# A nanobody against a STAS domain

The target is a STAS domain-containing protein from Actinocrinis sp.

Target sequence: MERFEVGVGPAEEGDRVVTVRGELDLAAADQLWETIEPLLLPGTLVVLDGMDMTFLDSSGLRVLLQAHKRAESEGAVFRIVAPQQAVQRVLDLAGAAGYLQMRDDVPSALAG

Starting nanobody, numbered sequentially along the chain: EVQLVESGGGLVQAGGSLRLSCVASGIMNNYRIMAWYRQPPGNERDWVATIFGFFPNYADSVKGRFTVSRDNAKNTLYLQMNSLEPEDTATYYCWDLDSGIWGQGTLVTVSS

Structure prediction before any mutation:
């Protein structure tokens, strides 16, 4: 368990929580997309729980943006919890924080 | 070593247009996330626009007036600035997400 882990929580009335730990980079990007894509269905809410996500680069950010765009086109909602400063700095510098649906914690992301 | 070189700045009358270029070394594909920032005199750098692969995003103050684009064959990021206003006066910087490198900047002065 060194660099990247992703897990999917139980389904609850159209809500899904995807937990990400570690570094979201080129090596992890395909795995994350393959996990998230099938969950982005009409009327669903997918929350990325990145409380333990410690690193984000352009490949990882592209996956987050792709999930956001796919959710919009499918009638789903994609929200992100990513409080670690290193990740927030990347999102801020890239100008992505206002574009993505960011939330402070998982309960807030689930409540809307 | 990644290097970014901006050009195209200059003096322009209000209502005019300029096209800025940022030539990047070592960046060869659609997965690189790059942005334009600007630093008005005596102020901090402000985000202007980001290109996320194929997804542009803009600060509210420039939407509809500025267009970011990229030519991968030339390793060049562009910022087309139309309907320029004196408040757009700033040094404009190119930024590359993965390297964290900034260009040297190119000065844009918009006179009334």
């Amino acid at each position: 368990m060194e660099r990247f882990e992703v897990g999917v929580g139980p389904a609850e009335e159209g809500d899904r929580v995807v937990t990400v730990r570690g570094e979201l980079d080129l090596a992890a990007a395909d795995q994350l997309w393959e996990t998230i894509e099938p969950l982005l269905l009409p009327g669903t809410l997918v929350v990325l729980d990145g409380m333990d996500m410690t690193f984000l680069d352009s490949s990882g950010l592209r996956v987050l943006l792709q999930a956001h765009k796919r959710a919009e086109s499918e009638g789903a909602v994609f929200r992100i919890v990513a409080p670690q400063q290193a990740v927030q700095r990347v999102l801020d510098l890239a100008g992505a924080a206002g574009y993505l649906q960011m939330r402070d914690d998982v309960p807030s992301a689930l409540a809307g | 070593e990644v290097q970014l070189v901006e050009s195209g700045g200059g003096l322009v009358q209000a209502g005019g247009s300029l096209r800025l270029s940022c030539v990047a070394s070592g960046i060869m594909n659609n997965y690189r996330i790059m942005a334009w920032y600007r630093q008005p005199p005596g102020n901090e750098r402000d985000w202007v626009a980001t290109i996320f692969g194929f997804f542009p995003n803009y600060a509210d103050s420039v939407k509809g007036r500025f267009t970011v684009s990229r030519d991968n064959a030339k390793n060049t990021l562009y910022l087309q600035m139309n309907s320029l206003e004196p408040e757009d006066t700033a040094t404009y910087y190119c930024w590359d997400l993965d390297s964290g490198i900034w260009g040297q900047g190119t000065l844009v002065t918009v006179s009334s």

Every structure and every effect on binding described here is predicted by computation, not measured.

## Contacts around the target's Ser58 and Leu61

I33P, in the binder's CDR1, is predicted to weaken binding. In the parent, meaning the best design so far, Ile33 rests against the target's Ser58, Leu61 and Ala94. The mutant cannot be placed reliably, so its contacts are unknown. Proline has a shorter reach and constrains the backbone, and either could disturb this largely hydrophobic contact.

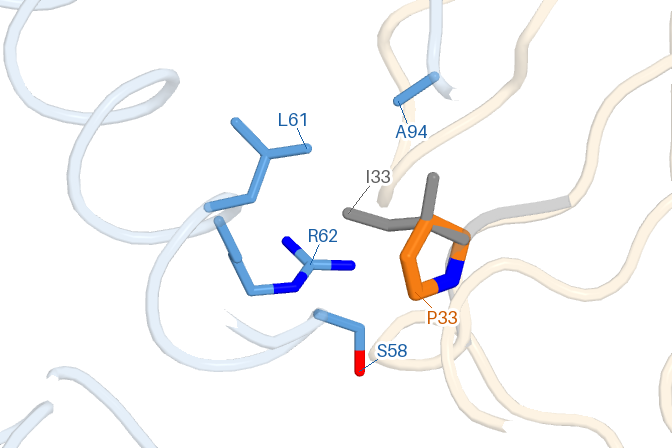
I33P overlaid on the parent's pose near the target's Ser58, Leu61, Arg62 and Ala94, with the old side chain gray, the new one orange and target residues blue. Only one of the repeated predictions is pictured each time, with dashes for its possible hydrogen bonds; some don't hold up in repeat predictions, and the text doesn't count them.

Carrying F52H in CDR2, the binder forms a weaker predicted interaction than the parent does. Its Phe52 lies on the target's Leu61 and Leu65, while the histidine mutant has no dependable placement. A smaller, more polar ring is probably a poorer partner for leucines.

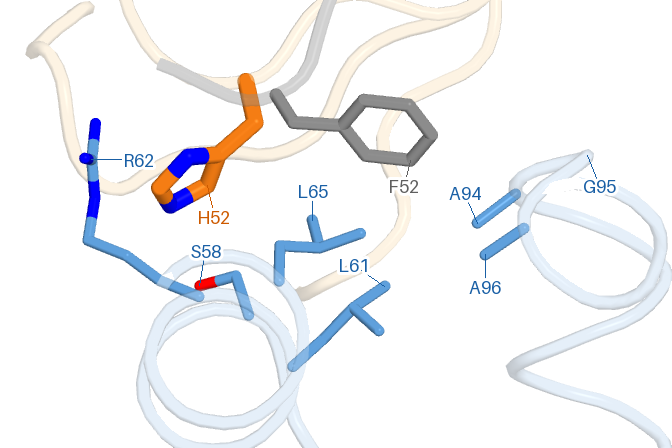
F52H overlaid on the parent's pose, with target residues including Leu61, Arg62 and Leu65.

When it comes to D98N in CDR3, predicted binding gets worse. The binder's Asp98 hydrogen-bonds to the target's Ser58 but sits near the like charge of the target's Asp57. Removing that repulsion might seem helpful, yet the mutant's position is uncertain, and the known contacts do not explain the loss.

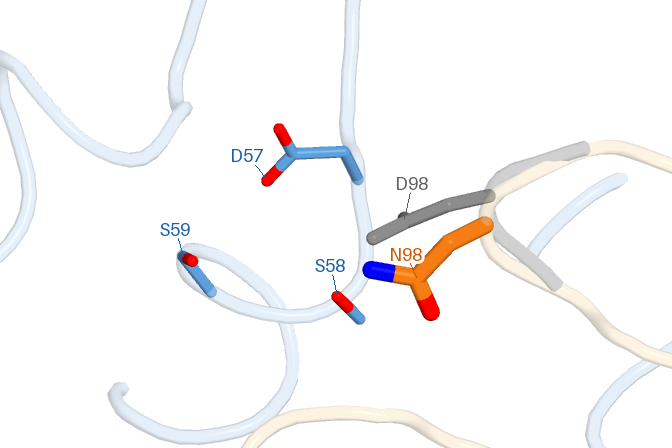
D98N overlaid on the parent's pose beside the target's Asp57, Ser58 and Ser59.

## The target's Gly95 loop and neighboring helix

N57W, in the binder's CDR2, strengthens predicted binding greatly. Asn57 only grazes the target's Gly95. Trp57 spreads across the target's Leu65, Gly95, Ala96 and Tyr99 and hydrogen-bonds to the backbone at Ala94 and Gly95. Indole offers both a broad nonpolar face and an NH donor, which plausibly suits a hydrophobic patch with exposed backbone.

The whole binder also shifts. Its Tyr31 trades side-chain packing on the target's Arg62 for a backbone hydrogen bond to it, Ile33 moves from the target's Ser58 toward Leu65, Phe52 leaves the target's Leu61, and Trp47 meets the target's Ala94. This mutant becomes the parent.

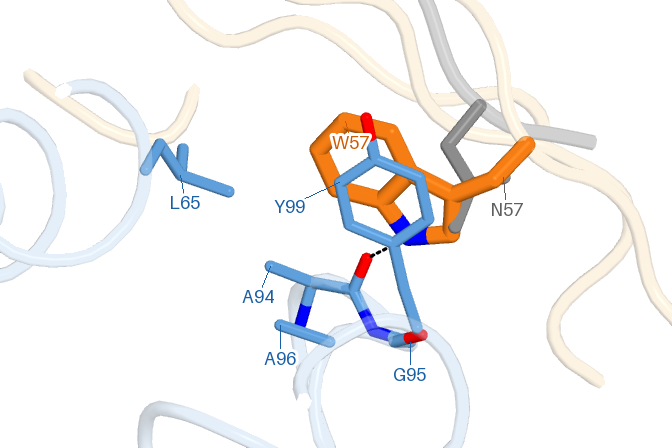
N57W with the target's Leu65, Ala94, Gly95, Ala96 and Tyr99.

With F52N and L97G together, the binder's modelled interaction is far weaker than the parent's. In the shifted pose, its Phe52 covers the target's Arg62 and Leu65, and its Leu97 touches the target's Ser58. The mutant yields no trustworthy arrangement. Both replacements remove nonpolar surface, but their effects cannot be separated.

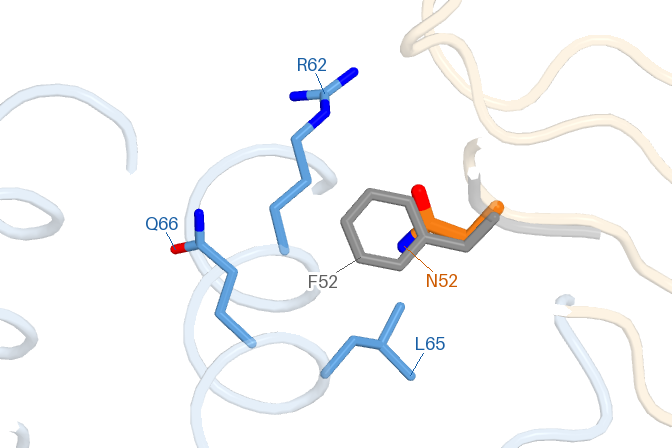
F52N overlaid on the parent's pose near the target's Arg62, Leu65 and Gln66.

With W57R, predicted binding gets much worse. Tryptophan's packing and hydrogen bonds along the target's Gly95 loop give way to a complex too uncertain to interpret. Arginine is also large and can donate hydrogen bonds, but a flexible, charged chain probably cannot stand in for a rigid ring here.

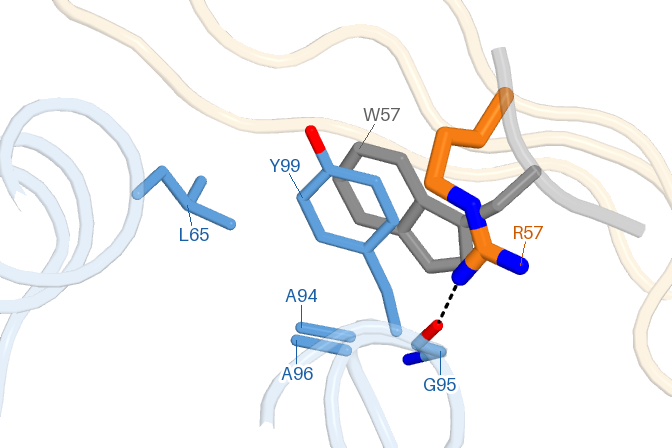
W57R with the target's Leu65, Ala94, Gly95, Ala96 and Tyr99.

## Along the target's Ser58 and Arg62

The pair I33M and L97D in the binder sharply weakens predicted binding. The parent's Ile33 fits against the target's Leu61, Arg62 and Leu65, and its Leu97 against the target's Ser58. No reliable placement emerges for the mutant. Methionine changes the shape of one hydrophobic contact and aspartate puts a charge into another, so either or both may be responsible.

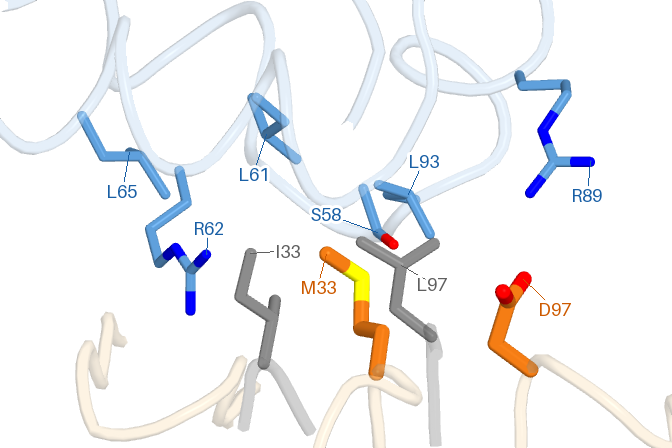
I33M and L97D, with target residues including Ser58, Leu61, Arg62 and Leu65.

Carrying D98G, the binder is expected to hold the target less tightly than the parent does. In the current pose its Asp98 hydrogen-bonds to the target's Ser58 and forms a salt bridge with the target's Arg62. Glycine does neither and merely brushes Ser58. The binder's Tyr31 gains packing on Arg62, apparently too little to replace the carboxylate.

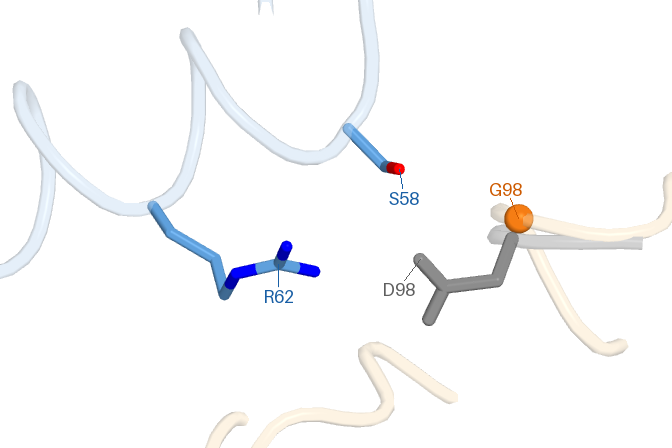
D98G beside the target's Ser58 and Arg62.

As for L97H, predicted binding declines. Where the binder's Leu97 simply leans on the target's Ser58, histidine hydrogen-bonds to it and also reaches the target's Leu61. However, the binder's Asp98 loses its own bond to Ser58. The new bond seems to come at the expense of an existing one, so a residue can gain contacts without improving the interface.

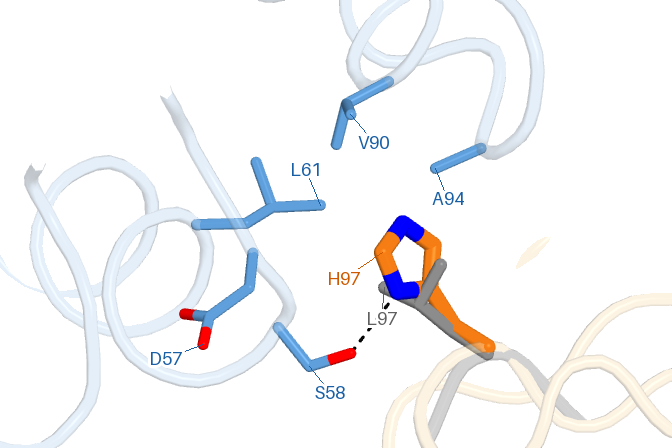
L97H with the target's Asp57, Ser58, Leu61, Val90 and Ala94.

Y31D, in the binder's CDR1, leaves predicted binding about as it is. Tyrosine and aspartate make the same backbone hydrogen bond to the target's Arg62, and no salt bridge appears. A contact through the main chain can survive a very different side chain. The parent keeps Tyr31.

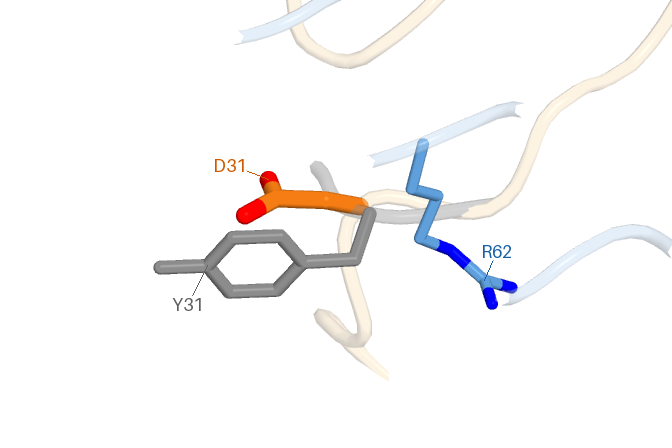
Y31D beside the target's Arg62.

Bearing F52S and D98E, the binder has a weaker computed interaction than the parent. Ser52 hardly reaches the target's Arg62 and Leu65, which phenylalanine covers. Glu98 keeps the negative charge but loses both the hydrogen bond to the target's Ser58 and the salt bridge to Arg62, perhaps because it is too long.

Elsewhere, the binder's Tyr31, Ile33 and Phe55 gain contact with the target's Arg62, Ser58 and Tyr99 respectively, while Ile33 leaves the target's Leu65. The loss cannot be assigned to either replacement alone.

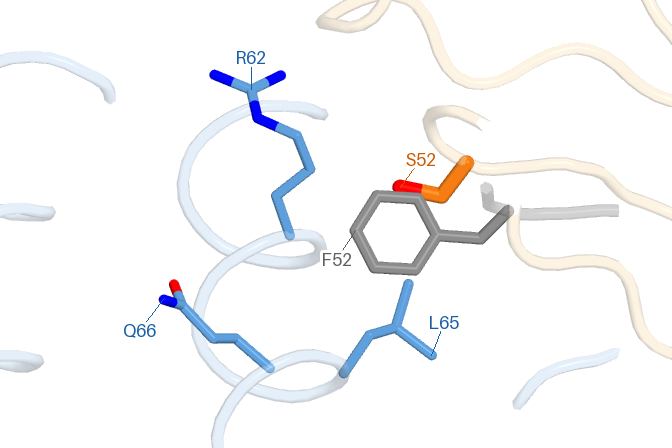
F52S near the target's Arg62, Leu65 and Gln66.

When it comes to Y31L, predicted binding stays roughly where it is. Leucine preserves the backbone hydrogen bond to the target's Arg62 and adds some packing against it, without evident benefit. This again suggests that the side chain matters little here, and the parent is unchanged.

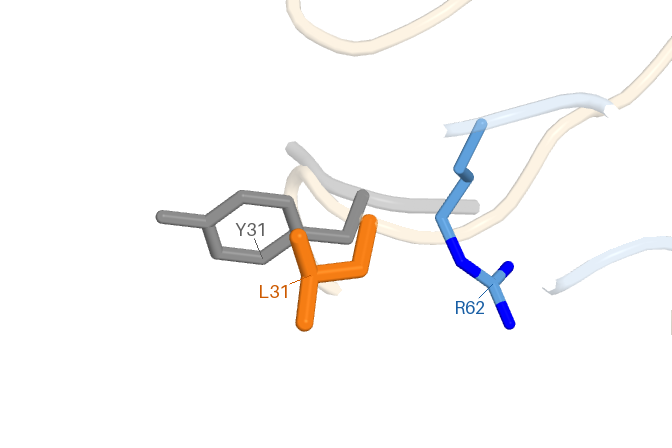
Y31L beside the target's Arg62.

## Around the target's Leu65 and Leu61

F52W in the binder strengthens predicted binding. Tryptophan retains phenylalanine's contacts with the target's Arg62 and Leu65 and extends to Gln66, although the binder's Thr50 stops packing against the target's Ala94. The larger ring probably covers more of the helix, including the aliphatic parts of its long polar side chains. This mutant, with Trp52 and Trp57, becomes the parent.

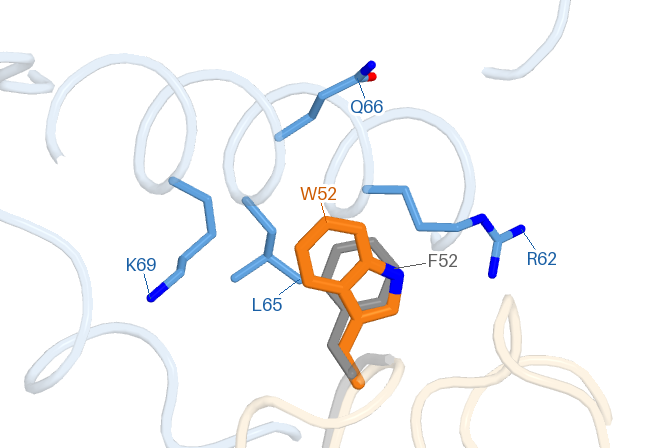
F52W with the target's Arg62, Leu65, Gln66 and Lys69.

Carrying W57F, the binder forms a far weaker predicted interaction than the parent. Phenylalanine still lies on the target's Leu65, Gly95, Ala96 and Tyr99, but it has no ring NH, and the hydrogen bonds to the target's backbone disappear. The binder's Ile33 also loses the target's Leu65, and Trp47 loses the target's Ala94 as Trp95 gains it. Since asparagine and arginine also fare poorly, position 57 appears to need the broad ring and the donor together.

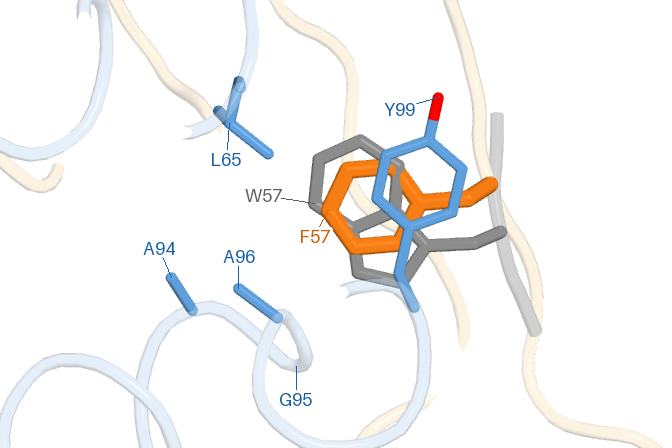
W57F with the target's Leu65, Ala94, Gly95, Ala96 and Tyr99.

With W52P, modelled binding gets much worse. Proline touches the target's Leu65 and makes a backbone hydrogen bond to Arg62, but gives up tryptophan's packing on Arg62 and Gln66. The binder's Ile33 leaves the target's Leu65 to pack on and hydrogen-bond with Ser58, and Trp95 meets the target's Ala94. Meanwhile Trp57 loses the target's Tyr99 and Asp98 loses its salt bridge. Removing the large ring and constraining the backbone seems to unsettle contacts across the interface.

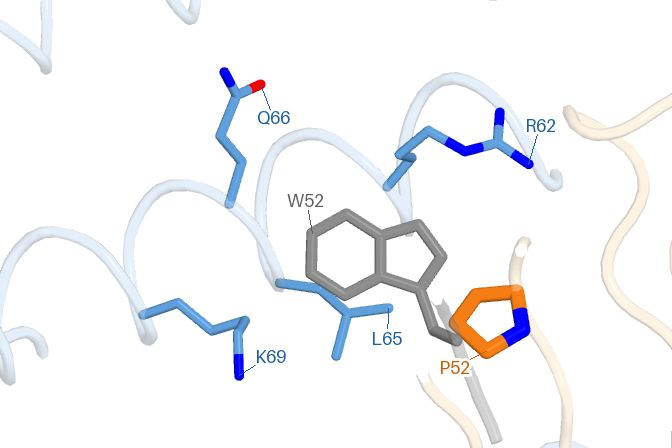
W52P with the target's Arg62, Leu65, Gln66 and Lys69.

Together, Y31N and L97M in the binder strengthen predicted binding. Asn31 keeps the backbone hydrogen bond to the target's Arg62. Met97 retains leucine's contact with the target's Ser58 and also reaches Leu61, and, unlike histidine, it leaves the bond from the binder's Asp98 to Ser58 intact. That added nonpolar contact is a plausible explanation, but neither replacement is tested alone, so credit remains unassigned. Both are carried forward.

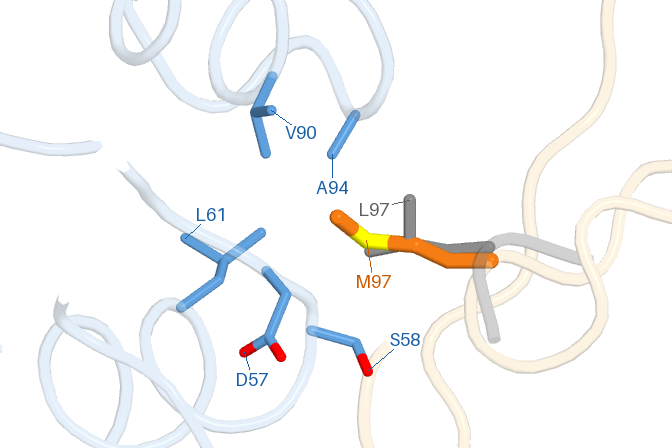
L97M with the target's Asp57, Ser58, Leu61, Val90 and Ala94.

## What this target wants from a binder

The best design overall carries Y31N, F52W, N57W and L97M. It is predicted to bind far better than the starting nanobody, and its interface is modelled with confidence.

Final sequence: EVQLVESGGGLVQAGGSLRLSCVASGIMNNNRIMAWYRQPPGNERDWVATIWGFFPWYADSVKGRFTVSRDNAKNTLYLQMNSLEPEDTATYYCWDMDSGIWGQGTLVTVSS

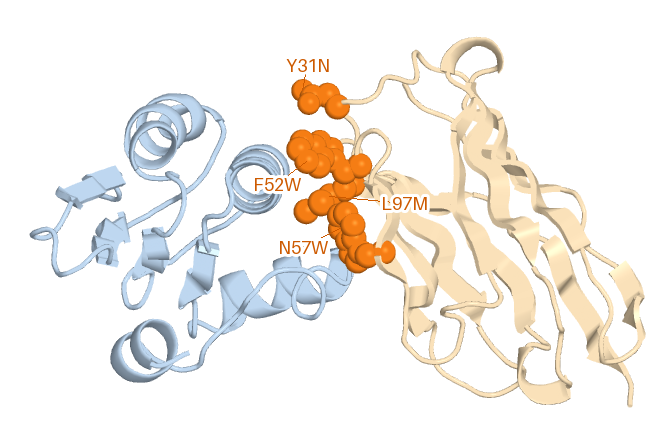
The final complex, with the target pale blue, the binder pale orange and side chains that differ from the start as orange spheres.

The predictions favor tryptophan at two CDR2 positions. Trp57 brings the largest gain, covering the target's Leu65 and Gly95 loop while hydrogen-bonding to its backbone. Trp52 lies along the target's helix at Arg62, Leu65 and Gln66.

Beside these, the predictions favor nonpolar side chains at binder positions 33 and 97, with isoleucine and methionine meeting the target's Leu61. Asp98 supplies a short acidic side chain for the target's Ser58 and Arg62. Position 31 binds through its backbone and appears tolerant. Further support, untested by replacement, comes from the binder's Tyr37, Trp47, Thr50 and Trp95 along the target's Leu93 to Gly95, and from Phe55 against the target's Lys69.

The predictions argue against proline at binder positions 33 and 52, smaller or more polar residues at 52, giving up either the ring or the donor at 57, and removing the carboxylate at 98. They also disfavor histidine at 97, whose new hydrogen bond appears to displace one the binder already has.